# A minibinder for bacterial 2-iminobutanoate/2-iminopropanoate deaminase

The starting design is a 65-residue, three-helix minibinder that lays its third helix across a mostly helical face of bacterial 2-iminobutanoate/2-iminopropanoate deaminase. All structures and effects on binding here are a prediction model's presumably sensible guesses, and none has been measured.

Target sequence: MKIIDTKNAPKPIGPYSQAIQFDNFLITSGQIPIDVKSGKIPENIDDQTYTVLKNIKYILKKANYEVTDIIKITIFTVDLKKIQIINQIYEKFFFTNKAYFPTRSCVEVQALPKNVQIEMEAIAYKK

Starting design: DEEVEKKLEELREKSKTMLKKSPEDKKIFREEIEELRKEAKKVGDSDVPERVLDDLEFYANLVKQ

Predicted structure:
């Protein structure tokens, strides 16, 4: 079991690892849209969605995984009515990374850490 | 090199607002993005951070017709 830790994604803000790799699987903690360079959280959900996906990407890259290796994304949002905006960014992200869409769950929650609008976690697999 | 990096950062900041712009503004932004991507290739991959190149590619695809 290998603990993944990179400076190219936000440091944990609580008692968790960015990701854990076990055999051919890599599982990330829920990522929130903290921009690593500025330390800030974008206001708009579209920018937040992209920032979360980038944070996941760079955690995977630390472990030598690619976006194409993602097999499951779980989305937590405080406003499911904005799913069309989330999907627009999400679709372009996977397209830009030359990846088919992984399996996905998306749910609405009452609140997320630091009052973000969206959080995601990923499971990746490669042989 | 410093001027190219500064131009890349300025364009990156502009890219964060493009989803809500008119089609004409998106077209102008696409042209600026492509010009800057060409300039970045002339400088070389090692002189431009990977995350900046990723952002440029993402935003170019986001506003594509």
């Amino acid at each position: 079991m290998k603990i993944i830790d990179t400076k190219n994604a936000p440091k944990p803000i609580g008692p968790y690892s960015q990701a854990i790799q076990f055999d051919n699987f890599l599982i990330t903690s829920g990522q929130i849209p903290i921009d690593v360079k500025s330390g800030k959280i974008p206001e708009n959900i579209d920018d937040q969605t992209y920032t979360v996906l980038k944070n996941i990407k760079y955690i995977l890259k630390k472990a030598n995984y690619e976006v194409t290796d993602i097999i499951k994304i779980t989305i937590f949002t405080v406003d499911l009515k904005k799913i069309q905006i989330i999907n627009q960014i999400y679709e372009k992200f996977f397209f830009t990374n030359k990846a088919y869409f992984p399996t996905r769950s998306c749910v609405e929650v009452q609140a997320l850490p630091k009052n973000v609008q969206i959080e995601m976690e990923a499971i990746a697999y490669k042989k | 090199d410093e001027e190219v990096e500064k131009k890349l950062e300025e364009l990156r900041e502009k890219s964060k607002t493009m989803l809500k712009k008119s089609p004409e503004d998106k077209k102008i932004f696409r042209e600026e993005i492509e010009e800057l991507r060409k300039e970045a290739k002339k400088v070389g991959d090692s002189d431009v951070p990977e995350r900046v190149l990723d952002d440029l590619e993402f935003y170019a695809n986001l506003v594509k017709q």

On binder helix 3, F58 sits among the target's Y50, I89, K92 and F93, with L62 alongside. The binder's acidic E50, D54 and D55 pair with target lysines K61, K57 and K54, respectively, while its R51 and Y59 rest against target Y58 and Y50. Each design below makes substitutions in the current lead, the best binder up to that point.

## The flanks and center of helix 3, and the helices behind it

The first design is E5->Y/E50->M/N61->S, and its predicted effect is positive. Y5 reaches target K37, whereas the glutamate had no lasting partner. M50 trades a salt bridge with target K61 for packing against that lysine and Y58. S61 gives up target F95 and T96 for a backbone hydrogen bond with K92. Elsewhere, binder R51 gains a hydrogen bond to target N8, and binder Y59 eases away from target Y50. Added hydrophobic contact may help, but no substitution can be credited alone. This becomes the current lead.

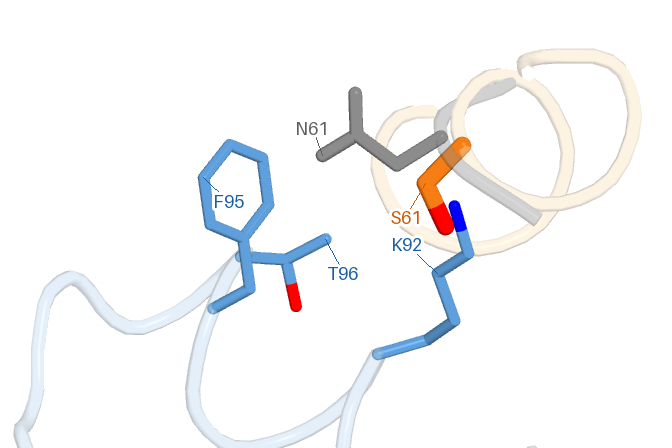
N61->S near target K92, F95 and T96, with the old side chain in gray, the new one in orange and target residues in blue. Dashes in these pictures mark polar contacts in a single prediction; a bond that most other predictions lack is treated as absent in the text.

I33->V has a negative predicted effect and is dropped. Neither side chain at this helix 2 position holds a target contact, so the interface offers no explanation. The smaller valine may support the binder's own fold less well.

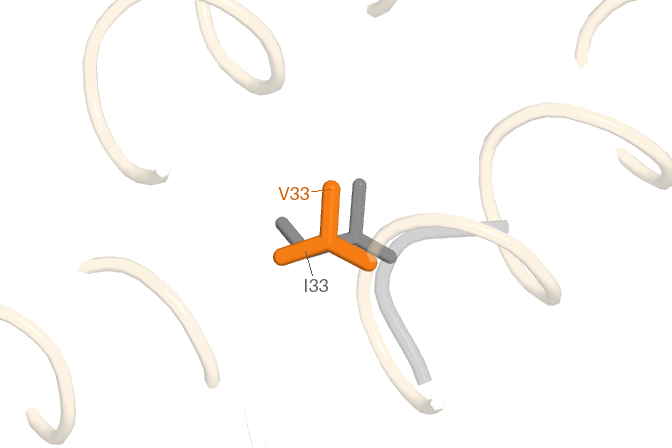
I33->V, with no target residue close enough to draw.

For E2->D/F58->D/K64->L, the predicted effect is strongly negative, and the lead stays. The model can no longer place the binder reliably. In the lead, E2 has no stable target contact and K64 only grazes target K92, so suspicion falls on position 58. There, a short, charged side chain replaces a ring nestled among aromatic and aliphatic groups.

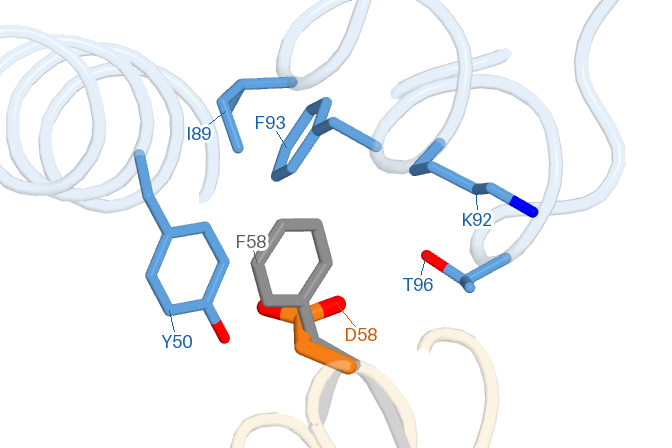
F58->D laid onto the lead's pose, with target Y50, I89, K92, F93 and T96.

E13->L, in helix 1, gives a positive predicted effect and is carried forward. Position 13 does not engage the target before or after, but binder K16 gains a salt bridge to target D46, and binder K64 a backbone hydrogen bond with target K92. Leucine favors helices and may act indirectly by steadying helix 1.

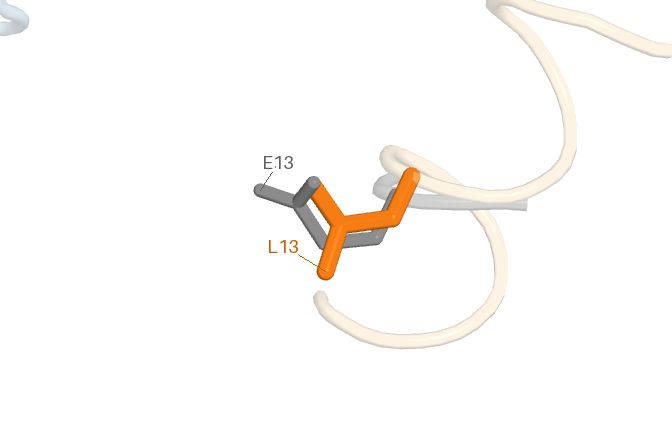
E13->L, with no target residue in range.

With R51->M, the predicted effect is neutral, and the lead keeps arginine. Methionine lies against target N8 and Y58 as arginine does, but loses the hydrogen bond to N8. This suggests that a long side chain's packing is enough here, without a charged tip.

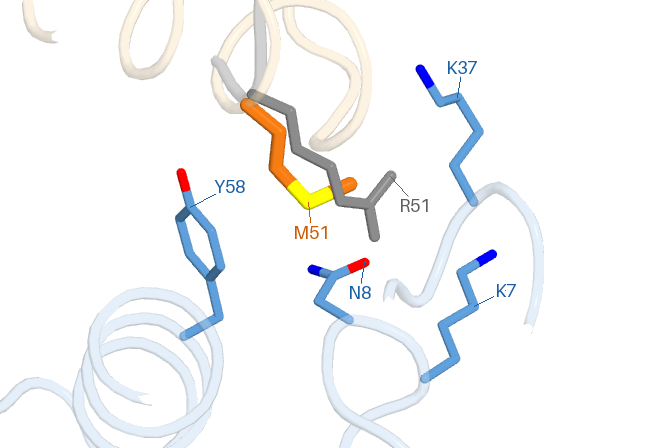
R51->M beside target K7, N8, K37 and Y58.

Y5->R/M50->E/S61->N is strongly negative in its predicted effect and is set aside. No dependable binding mode remains. The design restores the starting residues at 50 and 61, giving up methionine's packing on target Y58 and K61, and puts a positive charge where tyrosine met target K37. Because the starting design docks with E50 and N61, repulsion at position 5 plausibly contributes.

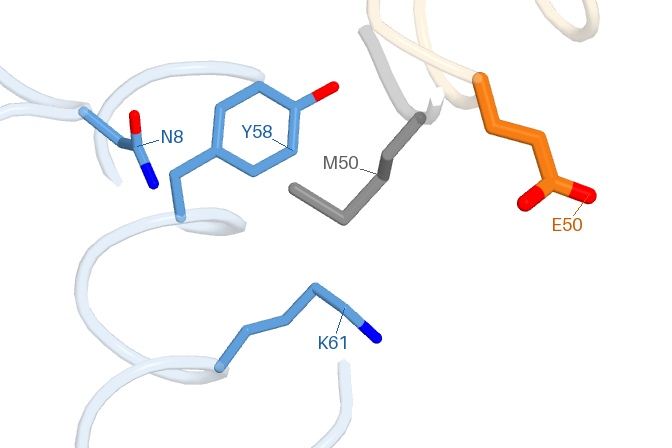
M50->E laid onto the lead's pose, with target N8, Y58 and K61.

## The C-terminal end of the interface

The predicted effect of R51->M/E57->T/K64->Y is positive, and all three substitutions enter the lead. M51 again keeps the packing on target N8 and Y58. T57 settles against target T96, which glutamate only brushed, and Y64 retains the backbone hydrogen bond with target K92. Since R51->M alone is neutral, the gain probably involves position 57, position 64 or the combination.

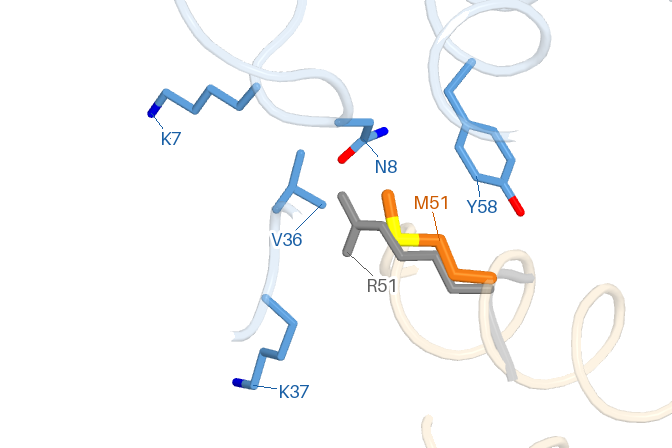
R51->M among target K7, N8, V36, K37 and Y58.

L62->F has a positive predicted effect and is kept. In the lead, leucine makes only glancing contact with target K92, whereas phenylalanine lies against both I89 and K92. The larger ring appears to cover more of the nonpolar patch that binder F58 occupies one helical turn away.

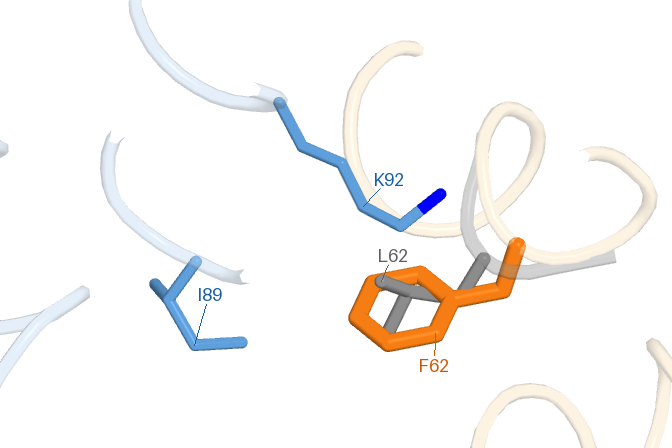
L62->F next to target I89 and K92.

## Around target Y50 and K54

D55->F/F58->S/F62->D carries a large negative predicted effect and is discarded. The model finds no convincing complex. Position 55 can no longer offer its hydrogen bond to target Y50 or its salt bridge to K54, and both rings over target I89 and K92 become small polar groups. The chemistry looks mismatched at each site, though the costs cannot be separated.

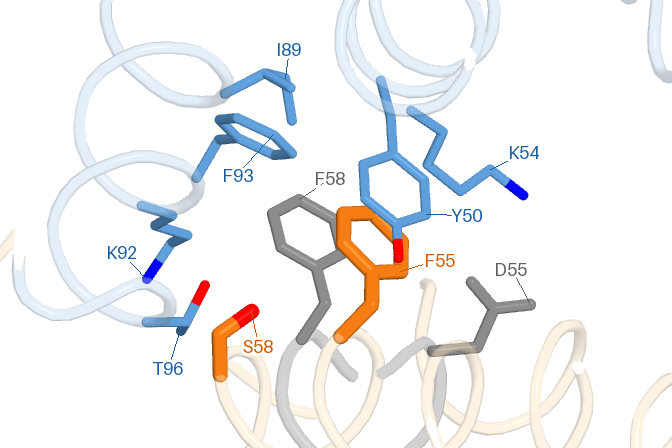
D55->F and F58->S laid onto the lead's pose, with target Y50, K54, I89, K92 and F93.

For D55->Q alone, the predicted effect is also strongly negative, so aspartate stays. This single substitution leaves the binder without a reliable placement. Glutamine is polar, but longer and uncharged, which suggests that target Y50 and K54 call for a short carboxylate able to serve both.

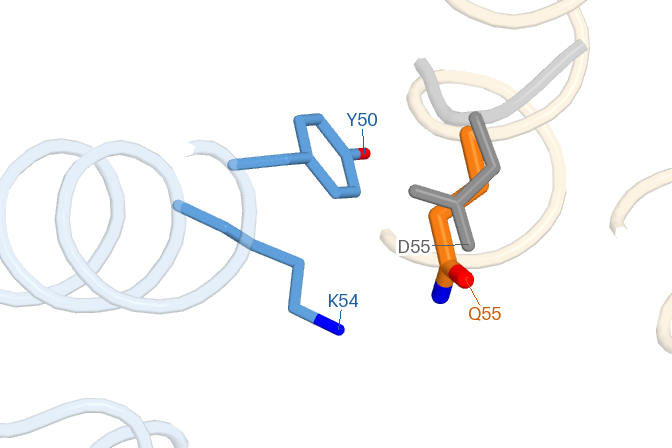
D55->Q with target Y50 and K54.

Y5->Q/D55->F/T57->S yields a strongly negative predicted effect and is not kept. The pose is again uncertain. Loss of the aspartate could be enough, judging by D55->Q, although the design also removes the ring against target K37 and trims the threonine against target T96.

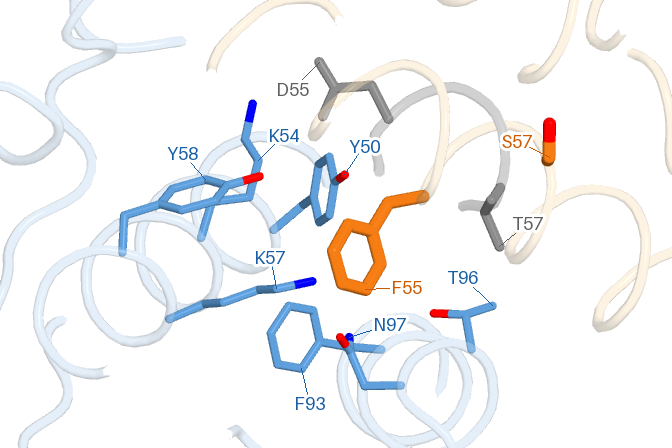
D55->F and T57->S laid onto the lead's pose, with target residues including Y50, K54 and T96.

With Y59->R, the predicted effect is negative by a wide margin, and tyrosine remains. Binder Y59 only skims target Y50 in the lead, yet its replacement leaves no trustworthy pose. So light a contact hardly explains this. The ring may support the binder's fold, or arginine may disturb the nearby pairing of binder D55 with target K54.

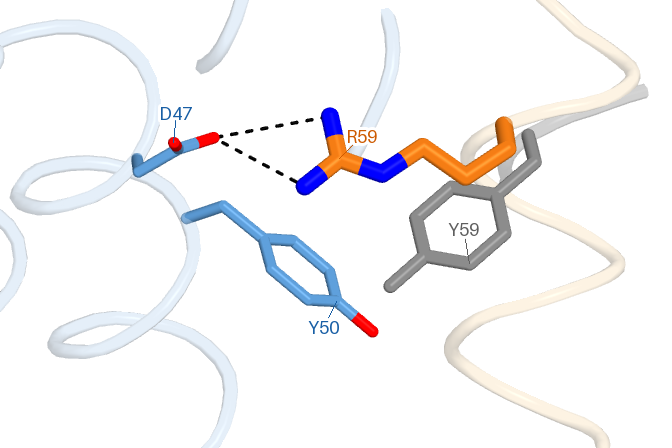
Y59->R near target D47 and Y50.

## The supporting scaffold and the start of helix 3

K20->E is neutral in its predicted effect and is not adopted. Neither residue at this helix 1 position keeps a target contact, which fits a charge reversal making little difference.

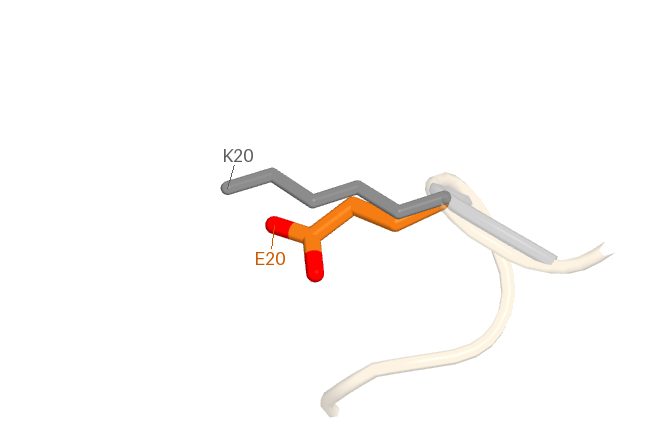
K20->E, with no target residue near enough to show.

The predicted effect of E35->D/V48->E/V63->S is strongly negative, leaving the lead as it is. None of these positions engages the target before or after, but the interface shifts. Helix 1 loses the packing of Y5 on target K37 and the salt bridges from R12 and K16 to target D47 and D46. Binder D47 and M51 make new contacts with target Y58, and binder D54 with target Y50. Aspartate and serine are poor helix formers, so an altered binder shape is one possible cause.

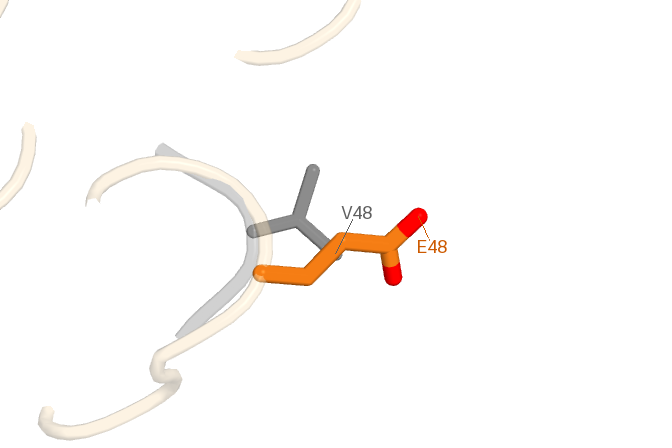
V48->E, with no target residue within drawing distance.

M51->Y/D55->N/Y64->D has a large negative predicted effect and is dropped. Y51 leaves target N8 and Y58 for target D35 and K37, and D64 loses the backbone hydrogen bond with target K92. N55 hydrogen-bonds to target Y50 and K54 but cannot form the salt bridge. That fits a need for charge at 55, though the other substitutions may share the blame.

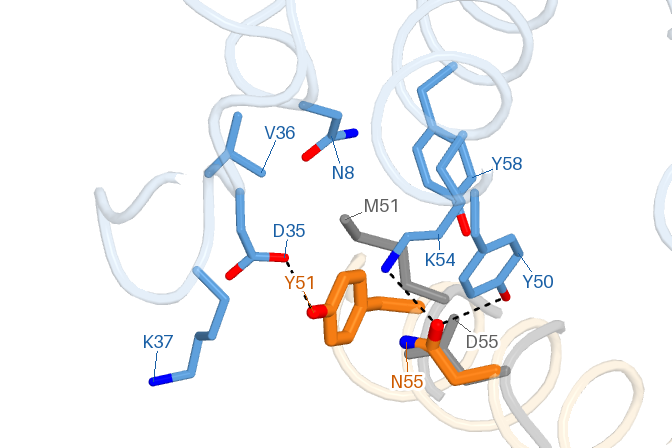
M51->Y and D55->N, with target residues including N8, D35, K37, Y50, K54 and Y58.

For K27->R/V43->M/V48->E, the predicted effect is positive, and the design becomes the current lead. These positions lie in helix 2, the following loop and helix 3, with no lasting target contact in either form, so contacts do not account for the gain. V48->E thus appears in both a losing and a winning design, and its own effect is unresolved.

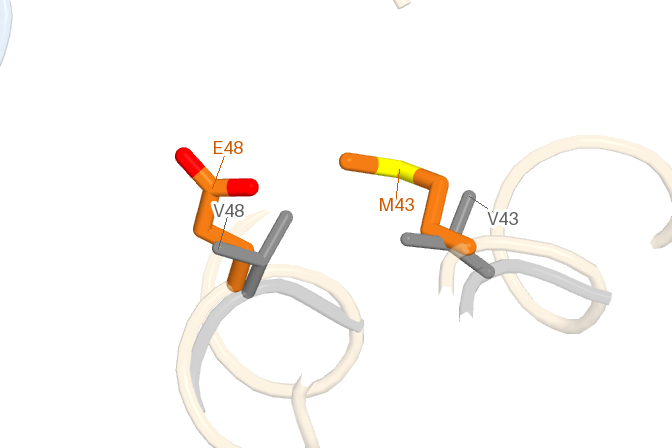
V48->E and V43->M, with no target residue close by.

E31->Q makes essentially no predicted difference, and glutamate stays. Neither side chain at this helix 2 site has a steady partner on the target, and the charge seems dispensable.

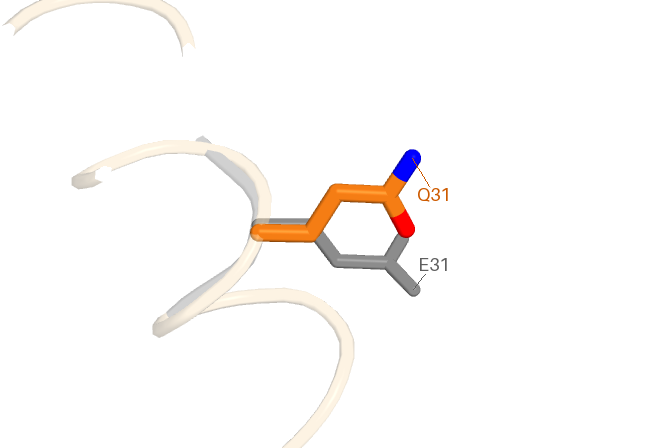
E31->Q, with no target residue close enough to appear.

G44->K/P49->R brings a positive predicted effect and is carried forward. Neither position holds a target contact before or after. Replacing a flexible loop glycine and a proline early in helix 3 may steady the main binding helix, but the contacts cannot confirm this.

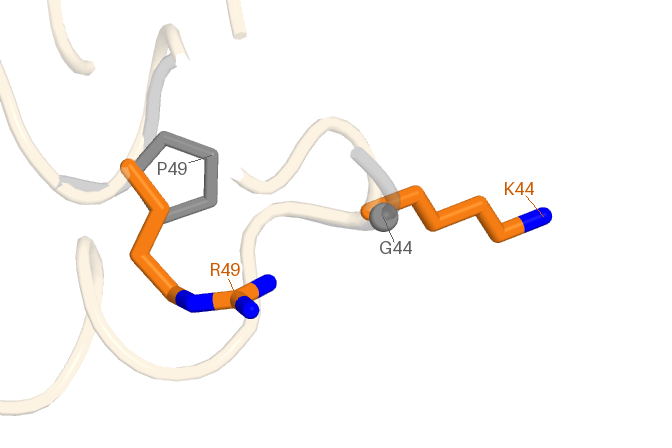
G44->K and P49->R, with no target residue in range.

## The whole interface

The design that adds G44->K/P49->R is the best overall. It is predicted to be far better than the start, and its interface is modelled with confidence.

Final design: DEEVYKKLEELRLKSKTMLKKSPEDKRIFREEIEELRKEAKKMKDSDERMMVLDDLTFYASFVYQ

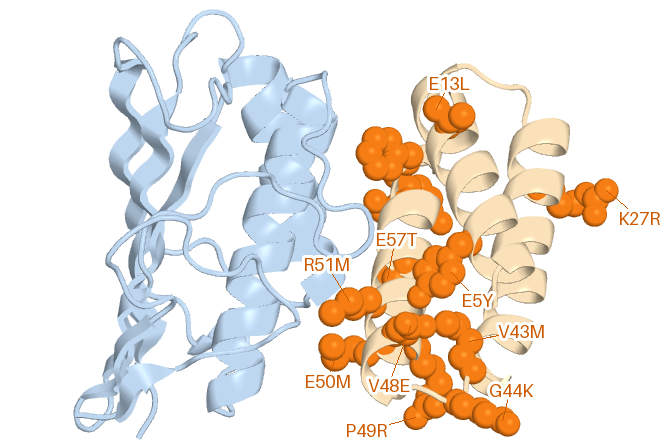
The final complex, with the target in pale blue, the binder in pale orange and side chains that differ from the start as orange spheres.

The predictions favor a helix that presents aromatic rings beside acidic side chains. Binder F58 and F62 cover the patch formed by target Y50, I89, K92 and F93, with phenylalanine preferred to leucine at 62. Binder D55 joins target Y50 and K54, and every design that replaces it fares much worse. Binder D54 similarly joins target K57 and Y58, though it is never varied.

Around this center, the favored designs place methionines at binder positions 50 and 51 against target Y58, T57 against target T96, and Y5 against target K37. Binder S61 and Y64 make backbone hydrogen bonds with target K92, while binder R12 and K16 offer positive charge to the target's D46 and D47 patch. These preferences are less certain, since they rest on grouped substitutions or unchanged residues.

The predictions argue against removing the charge at 55, placing arginine at 59 or shrinking I33 to valine. Less directly, they also disfavor small polar residues at 58 and 62. Positions away from the interface can move the outcome either way, so the predictions favor scaffold substitutions that leave both helix 3 and helix 1 seated on the target.